# Nanobody design against a Campylobacter concisus periplasmic protein

The binder, a 126-residue nanobody, covered a face of this periplasmic protein made of strands and neighboring loops, with hydrophobic and aromatic side chains set among charged ones. All structures and outcomes here were computed, so any effect on binding is a prediction that has not been measured.

Target sequence: MNKIRFLVMLLFIVCSTYAKDINLTGFYKNEPCNISIEITKNTNKAKYFYKIVDNNQTKSQGYISSIKSNGEGEFYIKFKKIDGMYENGSIVIQNYGNSMNEYNHFEDCDSKYLKFDK

Starting nanobody: QVQLVESGGGLVQAGGSLRLSCAASGNIFGLATVGWYRQTPGSQRELVATIDNVNSDYAGNTNYVDSVKGRFTISGDNAKNTVYLQMSSLKPEDTAVYYCNLTRVPVSTGDLEDYWGQGTQVTVSS

The two are predicted to dock like this:
């Protein structure tokens, strides 16, 4: 096993520890559709609270129900029924599904995938 | 660049079973959809089954065309970057080349990526 693969294995173990230390808090914006995600941390429950605002109206809010890591800096996040991915200060959300799994979270937004930046 | 390799096809008698595998050379974690398609000569590819967001914890993320419901099961294994199609109660009309398709969106780009395998033959004898 070469040095690169050994380093990835070490990072995977250390990444589990760093996953506890990752900070999702902040304000994330998709400018084209005027949608925002604000994430705050509830110190009493050690959980993240999110608020998604669509065109100045709260669309969805609650505790983040699932956070899963691939050990390589990518995190799958579930905002109730809305699927998202986090990496390096950005979030991508899947807005609508496909012909075999139809849904549409933000009906006034034409994009299937929405990128949110800090 | 992700490469997809299908395997597990072959010749089987009607009523039998096969398990197809779609192994990806790259990351299928997160916002990704894997689909199994099938094609007979002279026809367009037909979507058979999909699994969205290949995470084993999401029980409601699999879908099937009516002709295979109850007989085929799609599942994923993120640790192996692999998606499976378990085929049971096979019929001669299931004979086709089966293709794996992956669509995904990396967070870094936000752009859709679309990949196809080269296919595996399934032949169901009567």
């Amino acid at each position: 096993m070469n040095k690169i693969r050994f380093l990835v294995m070490l990072l995977f173990i250390v990444c589990s520890t760093y996953a506890k230390d990752i900070n999702l808090t902040g304000f994330y914006k998709n400018e084209p559709c005027n949608i925002s995600i604000e994430i705050t941390k509830n110190t009493n429950k050690a959980k993240y609270f999110y608020k998604i605002v669509d065109n100045n109206q709260t669309k969805s809010q609650g505790y983040i129900s699932s956070i899963k890591s691939n050990g390589e800096g990518e995190f799958y996040i579930k905002f109730k029924k809305i699927d998202g991915m986090y990496e390096n200060g950005s979030i991508v959300i899947q807005n609508y599904g496909n012909s075999m799994n139809e849904y549409n979270h933000f009906e006034d937004c034409d994009s299937k995938y929405l990128k949110f930046d800090k | 660049q992700v490469q997809l390799v299908e395997s597990g096809g072959g010749l089987v008698q009607a009523g039998g079973s096969l398990r197809l595998s779609c192994a990806a050379s790259g990351n299928i974690f997160g916002l990704a959809t894997v689909g199994w398609y099938r094609q007979t000569p002279g026809s367009q590819r037909e979507l058979v089954a999909t699994i969205d967001n290949v995470n084993s914890d999401y029980a409601g993320n699999t879908n099937y065309v009516d002709s295979v419901k109850g007989r085929f099961t799609i599942s994923g294994d993120n640790a192996k970057n692999t998606v499976y199609l378990q085929m049971s109660s096979l019929k001669p009309e299931d004979t086709a080349v089966y293709y794996c398709n992956l669509t995904r969106v990396p967070v870094s780009t936000g752009d859709l990526e679309d990949y196809w395998g080269q296919g595996t033959q399934v032949t169901v004898s009567s």

Numbering runs sequentially along each chain, with no antibody scheme. Each variant was built on and compared with the baseline, the best design up to that point.

## CDR1 and CDR3 on the strands

N27Y/A32G/V105P was strongly disfavored by the calculation. In the starting design, binder Asn27 hydrogen-bonded to target Glu74, Val105 lay against target Tyr113, and Ala32 had no lasting contact. The variant could not be placed reliably on the target, which left the responsible edit unknown.

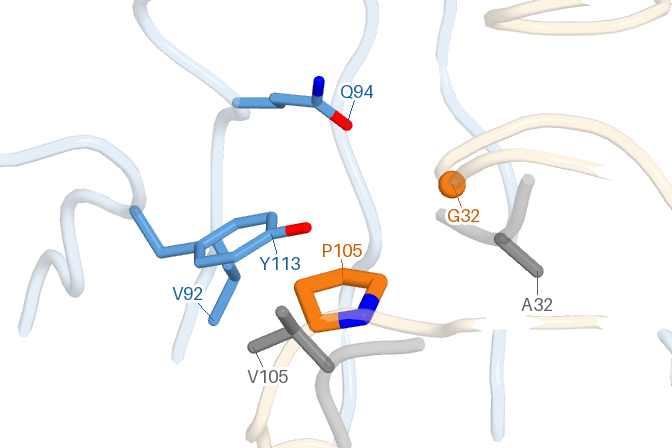
V105P and A32G with target Val92, Gln94 and Tyr113; in close-ups, old side chains are gray, new ones orange and target residues blue. Here and below, any dashes link polar atoms that lie close in one sampled model; the text counts only contacts that most of the models share.

F29T/N53H/R104Y/V107K was also heavily disfavored, and yielded no dependable model. Binder Phe29 had nestled among target residues including Tyr76 and Met85, Asn53 had hydrogen-bonded to target Asp83, and Arg104 had grazed target Glu74. Binder Val107 had rested on a patch including target Met85 and Val92. Shrinking the phenylalanine and charging the valine may both have spoiled hydrophobic packing.

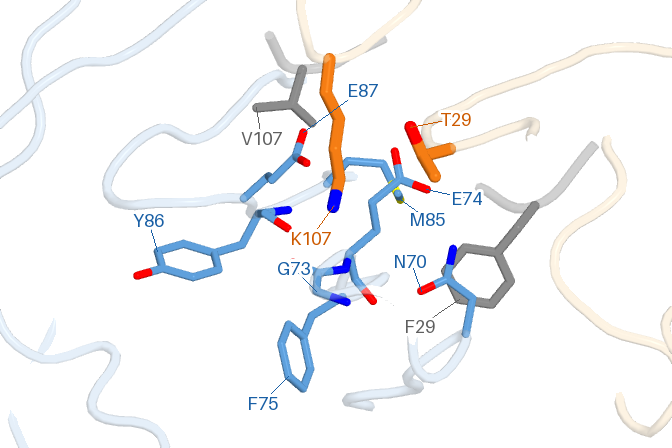
V107K and F29T laid onto the earlier pose, with target Asn70, Phe75, Met85 and Glu87.

The calculation favored A32G/V105P/G110L, which became the baseline. In CDR3, Gly110 had only brushed target Val92, whereas leucine packed against both Val92 and target Lys115, a plausible gain in buried nonpolar surface. Binder Pro105 kept the contact with target Tyr113, and Gly32 lightly touched that ring. A32G and V105P were therefore acceptable in this combination.

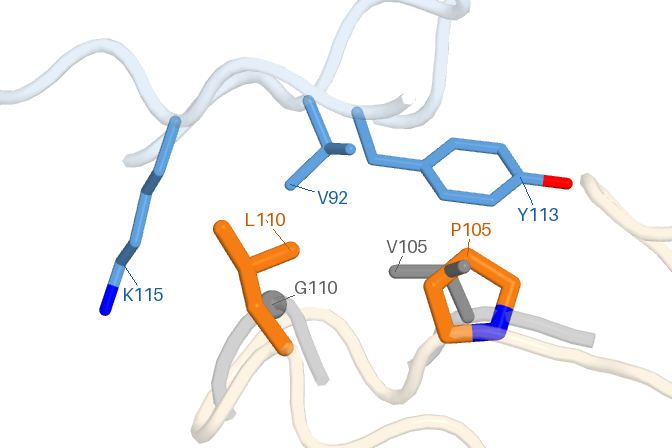
G110L and V105P with target Val92, Tyr113 and Lys115.

G26D/I28T, in CDR1, was disfavored by a wide margin. Neither binder Gly26 nor Ile28 had held a steady contact, and the variant had no trustworthy pose, so the contacts offered no explanation.

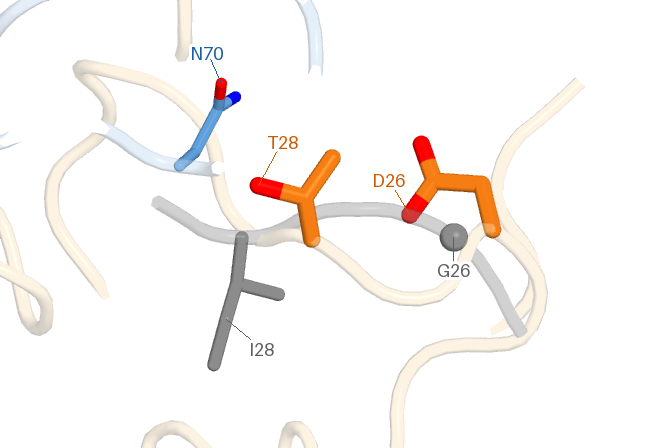
G26D and I28T laid onto the earlier pose, with target Asn70.

## CDR2 and the CDR1 edge

T50L/N53G/N55R/S108E was strongly disfavored, with no credible placement. In CDR2, Thr50 had skimmed target Asn98 and Met100, Asn53 and Asn55 had leaned on target Tyr76, and Asn53 had hydrogen-bonded to target Asp83. Binder Ser108 had made a backbone hydrogen bond to target Lys115. Glycine could not have supplied the side-chain contacts of Asn53, one possible cause.

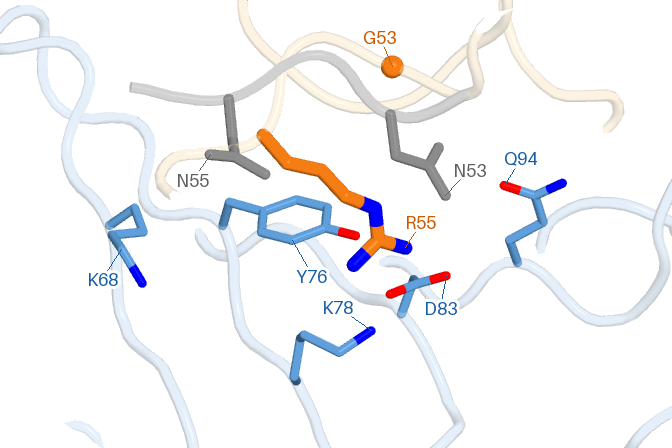
N55R and N53G laid onto the earlier pose, with target Tyr76, Lys78 and Asp83.

G26D/N27Y/I28T/P106V was favored by the calculation and carried forward. Binder Tyr27 exchanged the asparagine's hydrogen bond to target Glu74 for packing on target Asn70 and Glu72, and Thr28 paired backbone to backbone with Asn70. Binder Asp26 and Val106 made only glancing contacts. The pose shifted: binder Phe29 left target residues 68 to 70, while binder Asp52 gained a salt bridge to target Lys112 and a hydrogen bond to the backbone of target Asn98. All the CDR1 edits had appeared in disfavored variants, so their value seemed to depend on their partners.

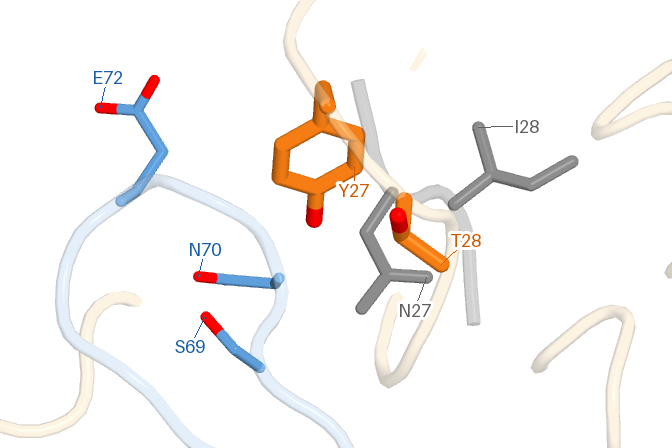
N27Y and I28T with target Ser69, Asn70 and Glu72, the old binder laid onto the new pose.

The calculation went strongly against G32S/D52A/P105V/L110G. Alanine at binder position 52 lost the salt bridge to target Lys112 and the hydrogen bond to target Asn98, and Gly110 gave up leucine's packing on target Val92 and Lys115. Binder Ser32 found no steady partner, though Val105 still covered target Tyr113. Weakening CDR2 and CDR3 contacts together probably explained the drop.

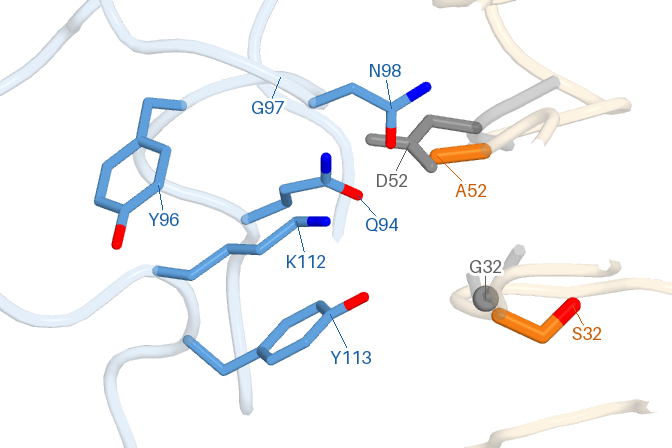
D52A and G32S with target Gln94, Asn98, Lys112 and Tyr113.

## The surface around target Met85 and Val92

Y27N/L31Y/V106H/L110Y was sharply disfavored, and its binding mode was unresolved. Binder Leu31 had sat on target Met85, Val92 and Tyr113, and Leu110 on target Val92 and Lys115; tyrosines may have been too bulky there. The edits also removed the binder ring that had met target Asn70 and Glu72, and replaced the lightly engaged Val106.

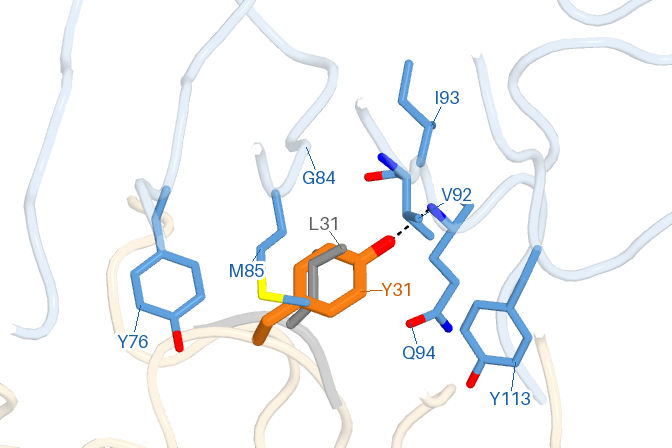
L31Y with target Tyr76, Met85, Val92, Gln94 and Tyr113.

Y27L/G30E/V106R/S108I was neither favored nor disfavored, so the baseline stayed. Binder Leu27 spread over target Lys68, Ser69, Asn70 and Tyr76, and Glu30 leaned on Tyr76. Binder Ile108 added packing on target Glu87 while keeping the backbone bond to target Lys115; Arg106 barely reached Glu87. These gains may have been offset when binder Thr28 lost its hold on target Asn70.

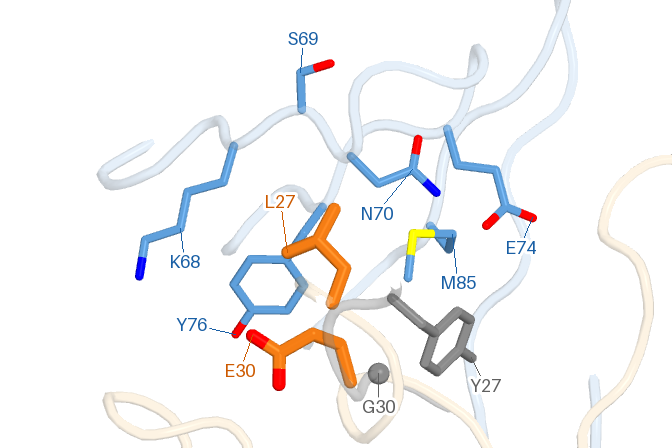
Y27L and G30E with target Lys68, Asn70 and Tyr76, the old binder laid onto the new pose.

## CDR2 beside target Asp83

N55S/E113K was favored and became the baseline. Binder Asn55 had packed on target Tyr76 and made a backbone hydrogen bond to target Lys78; the shorter serine instead hydrogen-bonded to target Asp83, a good partner for a hydroxyl. Binder position 113 had no steady contact with either charge. CDR1 also resettled, with Tyr27 moving onto target Met85 and Thr28 onto target Tyr76. The serine offered the more direct explanation, but neither edit was tried alone.

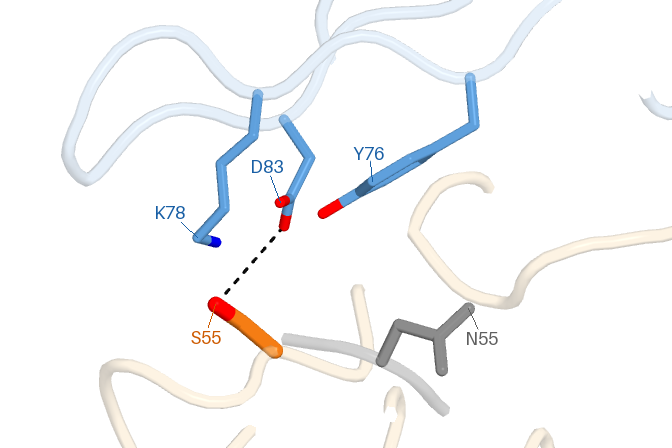
N55S with target Tyr76, Lys78 and Asp83.

For S55R/Y58S the calculation showed no real preference, and the baseline was kept. Binder Arg55 formed a salt bridge with target Asp83 and hydrogen bonds to the backbone of target Lys80 and Lys81, but brought its charge close to target Lys78. Binder Ser58 lost the tyrosine's packing on target Tyr103, and binder Asn53 lost its hydrogen bond to that residue. Gains and losses apparently canceled.

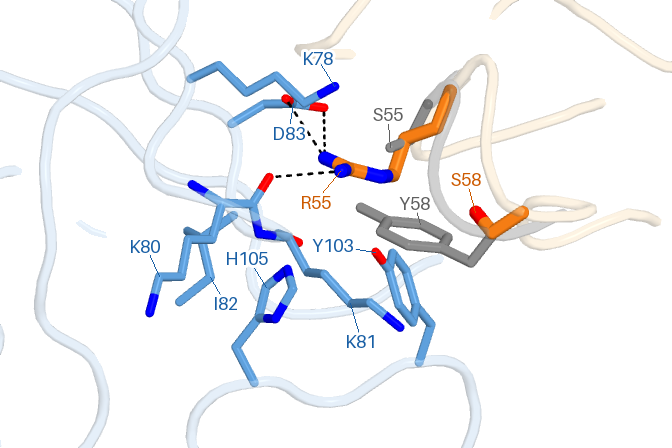
S55R and Y58S with target Lys78, Lys80, Lys81, Asp83 and Tyr103.

## The contacts flanking target Glu74

Y27N/Y58D/R104K/P105V was strongly disfavored by the calculation. Binder Asn27 no longer reached target Met85, and Asp58 left target Tyr103. Binder Lys104 preserved the arginine's salt bridge to target Glu74, and Val105 stayed on target Tyr113. The pose shifted, breaking backbone hydrogen bonds from binder Thr28 to target Asn70 and from binder Gly32 to target Gln94. Loss of the aromatic rings seemed the likelier cause.

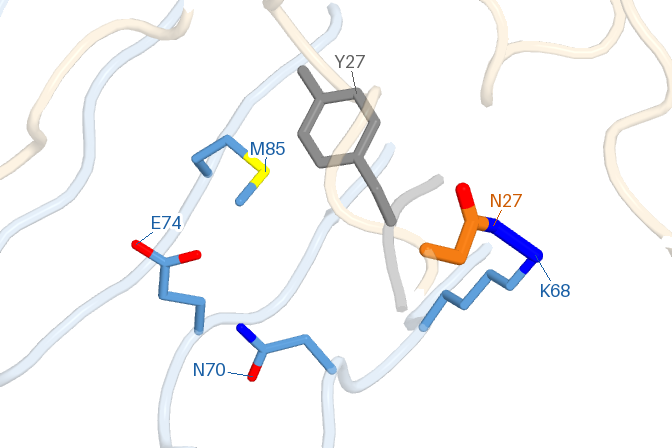
Y27N with target Lys68, Asn70, Glu74 and Met85.

T28D/G30H/S55Y/V107E was heavily disfavored and produced no reliable complex. Binder Thr28 had engaged target Asn70 and Tyr76, Gly30 had lain close to Tyr76, and Ser55 had bonded to target Asp83. Binder Val107 had packed on target Met85, Glu87, Ser90 and Val92. A glutamate there would put a negative charge on a partly nonpolar patch beside another acid, a likely penalty.

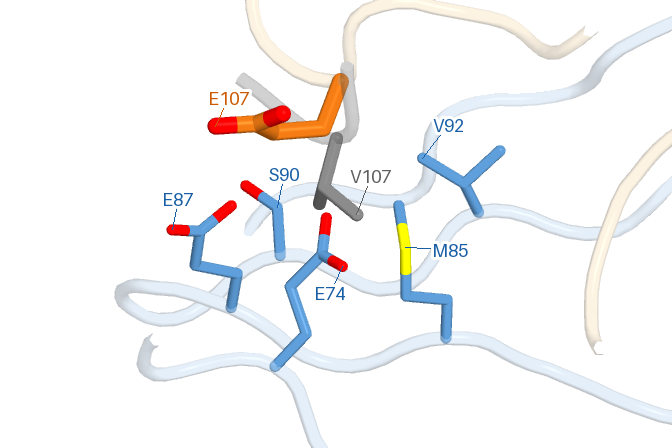
V107E with target Glu74, Met85, Glu87, Ser90 and Val92.

The calculation likewise strongly disfavored Y27L/S56A/V107E, again without a dependable pose. Leucine had been tolerated at binder position 27 on an earlier baseline, although Tyr27 now lay on target Met85. Binder Ser56 had scarcely touched target Lys78. Replacing the well-packed Val107 with an acid was thus the main suspect.

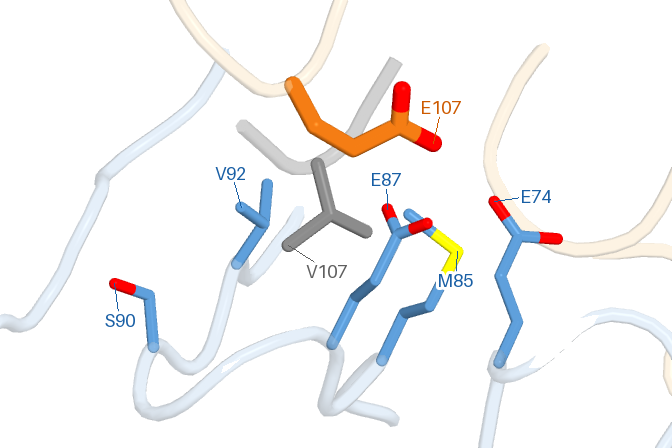
V107E with target Met85, Glu87, Ser90 and Val92, and also Glu74.

## CDR1 between target Asn70 and Gln94

T28H/G32R was disfavored by a large margin and could not be placed with confidence. Binder Thr28 and Gly32 had made backbone hydrogen bonds to target Asn70 and Gln94, respectively. Larger side chains may have prevented the close approach those bonds required.

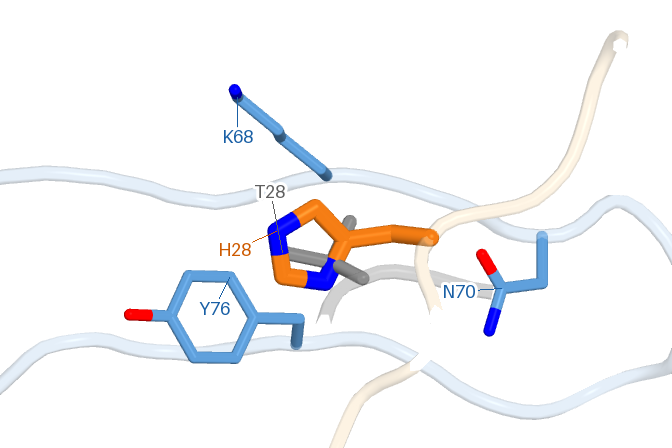
T28H with target Lys68, Asn70 and Tyr76.

L31Y/G32Q was strongly disfavored too. In a shifted pose, binder Tyr31 kept target Met85 but traded the leucine's contacts with target Val92, Gln94 and Tyr113 for Tyr76 and Asp83. Binder Gln32 hydrogen-bonded to target Tyr76, replacing the glycine's backbone bond to Gln94. The added bulk appeared to displace CDR1, and the new contacts did not compensate.

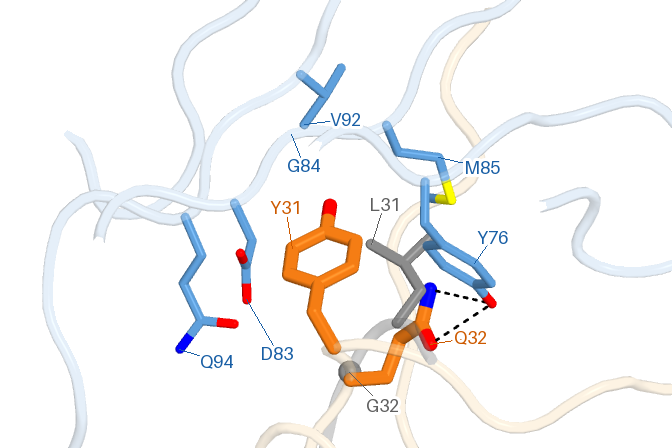
L31Y and G32Q with target Tyr76, Asp83, Met85, Val92 and Gln94, the old binder laid onto the new pose.

The calculation weighed heavily against G32N/R104H. Binder Asn32 lost the backbone bond to target Gln94. His104, shorter than arginine and mostly uncharged, only grazed target Glu74 where there had been a salt bridge. Binder Val107 picked up contacts with Glu74, but Tyr27 and Thr28 lost their baseline contacts. Either edit could have driven the decline.

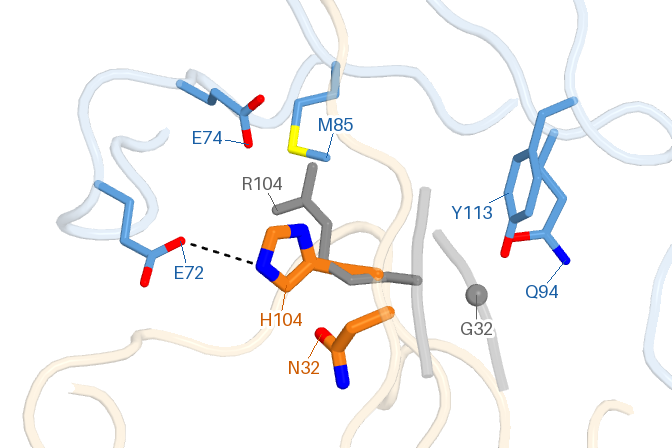
R104H and G32N with target Glu74, Met85, Gln94 and Tyr113.

## What the target wants from a binder

The best design was the baseline established by N55S/E113K, carrying G26D/N27Y/I28T/A32G/N55S/V105P/P106V/G110L/E113K in all. The calculation strongly favored it over the start, and its interface was predicted with confidence.

Final nanobody: QVQLVESGGGLVQAGGSLRLSCAASDYTFGLGTVGWYRQTPGSQRELVATIDNVSSDYAGNTNYVDSVKGRFTISGDNAKNTVYLQMSSLKPEDTAVYYCNLTRPVVSTLDLKDYWGQGTQVTVSS

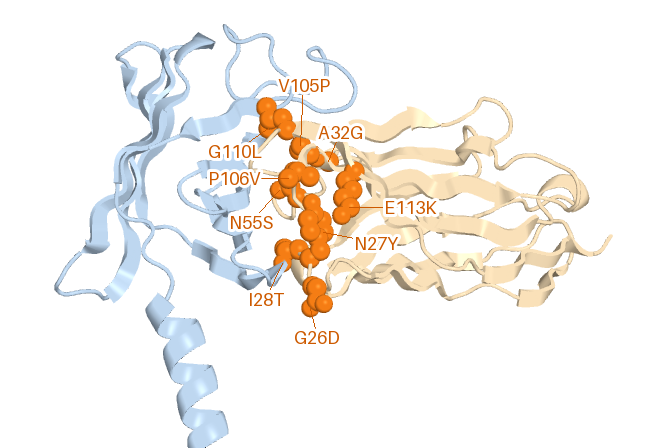
The whole final complex, with the target pale blue, the binder pale orange and side chains that differ from the start as orange spheres.

The predictions favored nonpolar coverage of target Met85, Val92 and Tyr113, supplied by binder Leu31, Pro105, Val107, Leu110 and Leu112, with Tyr27 at the edge. They also favored small residues in CDR1, where Thr28 and Gly32 made backbone hydrogen bonds to target Asn70 and Gln94.

Around that core, the favored design matched charges: binder Asp52 with target Lys112, binder Asp57 with target Lys78, and binder Arg104 with target Glu74. A hydrogen-bond donor at binder position 55 suited target Asp83, while binder Asn53 and Tyr58 engaged target Tyr103.

The predictions argued against a charge at binder position 107, tyrosine at 31, replacing Gly32 with larger polar residues, returning Tyr27 to asparagine, and removing the charge at 52 or 104. Each warning came from variants with several edits, so none was established for a single residue.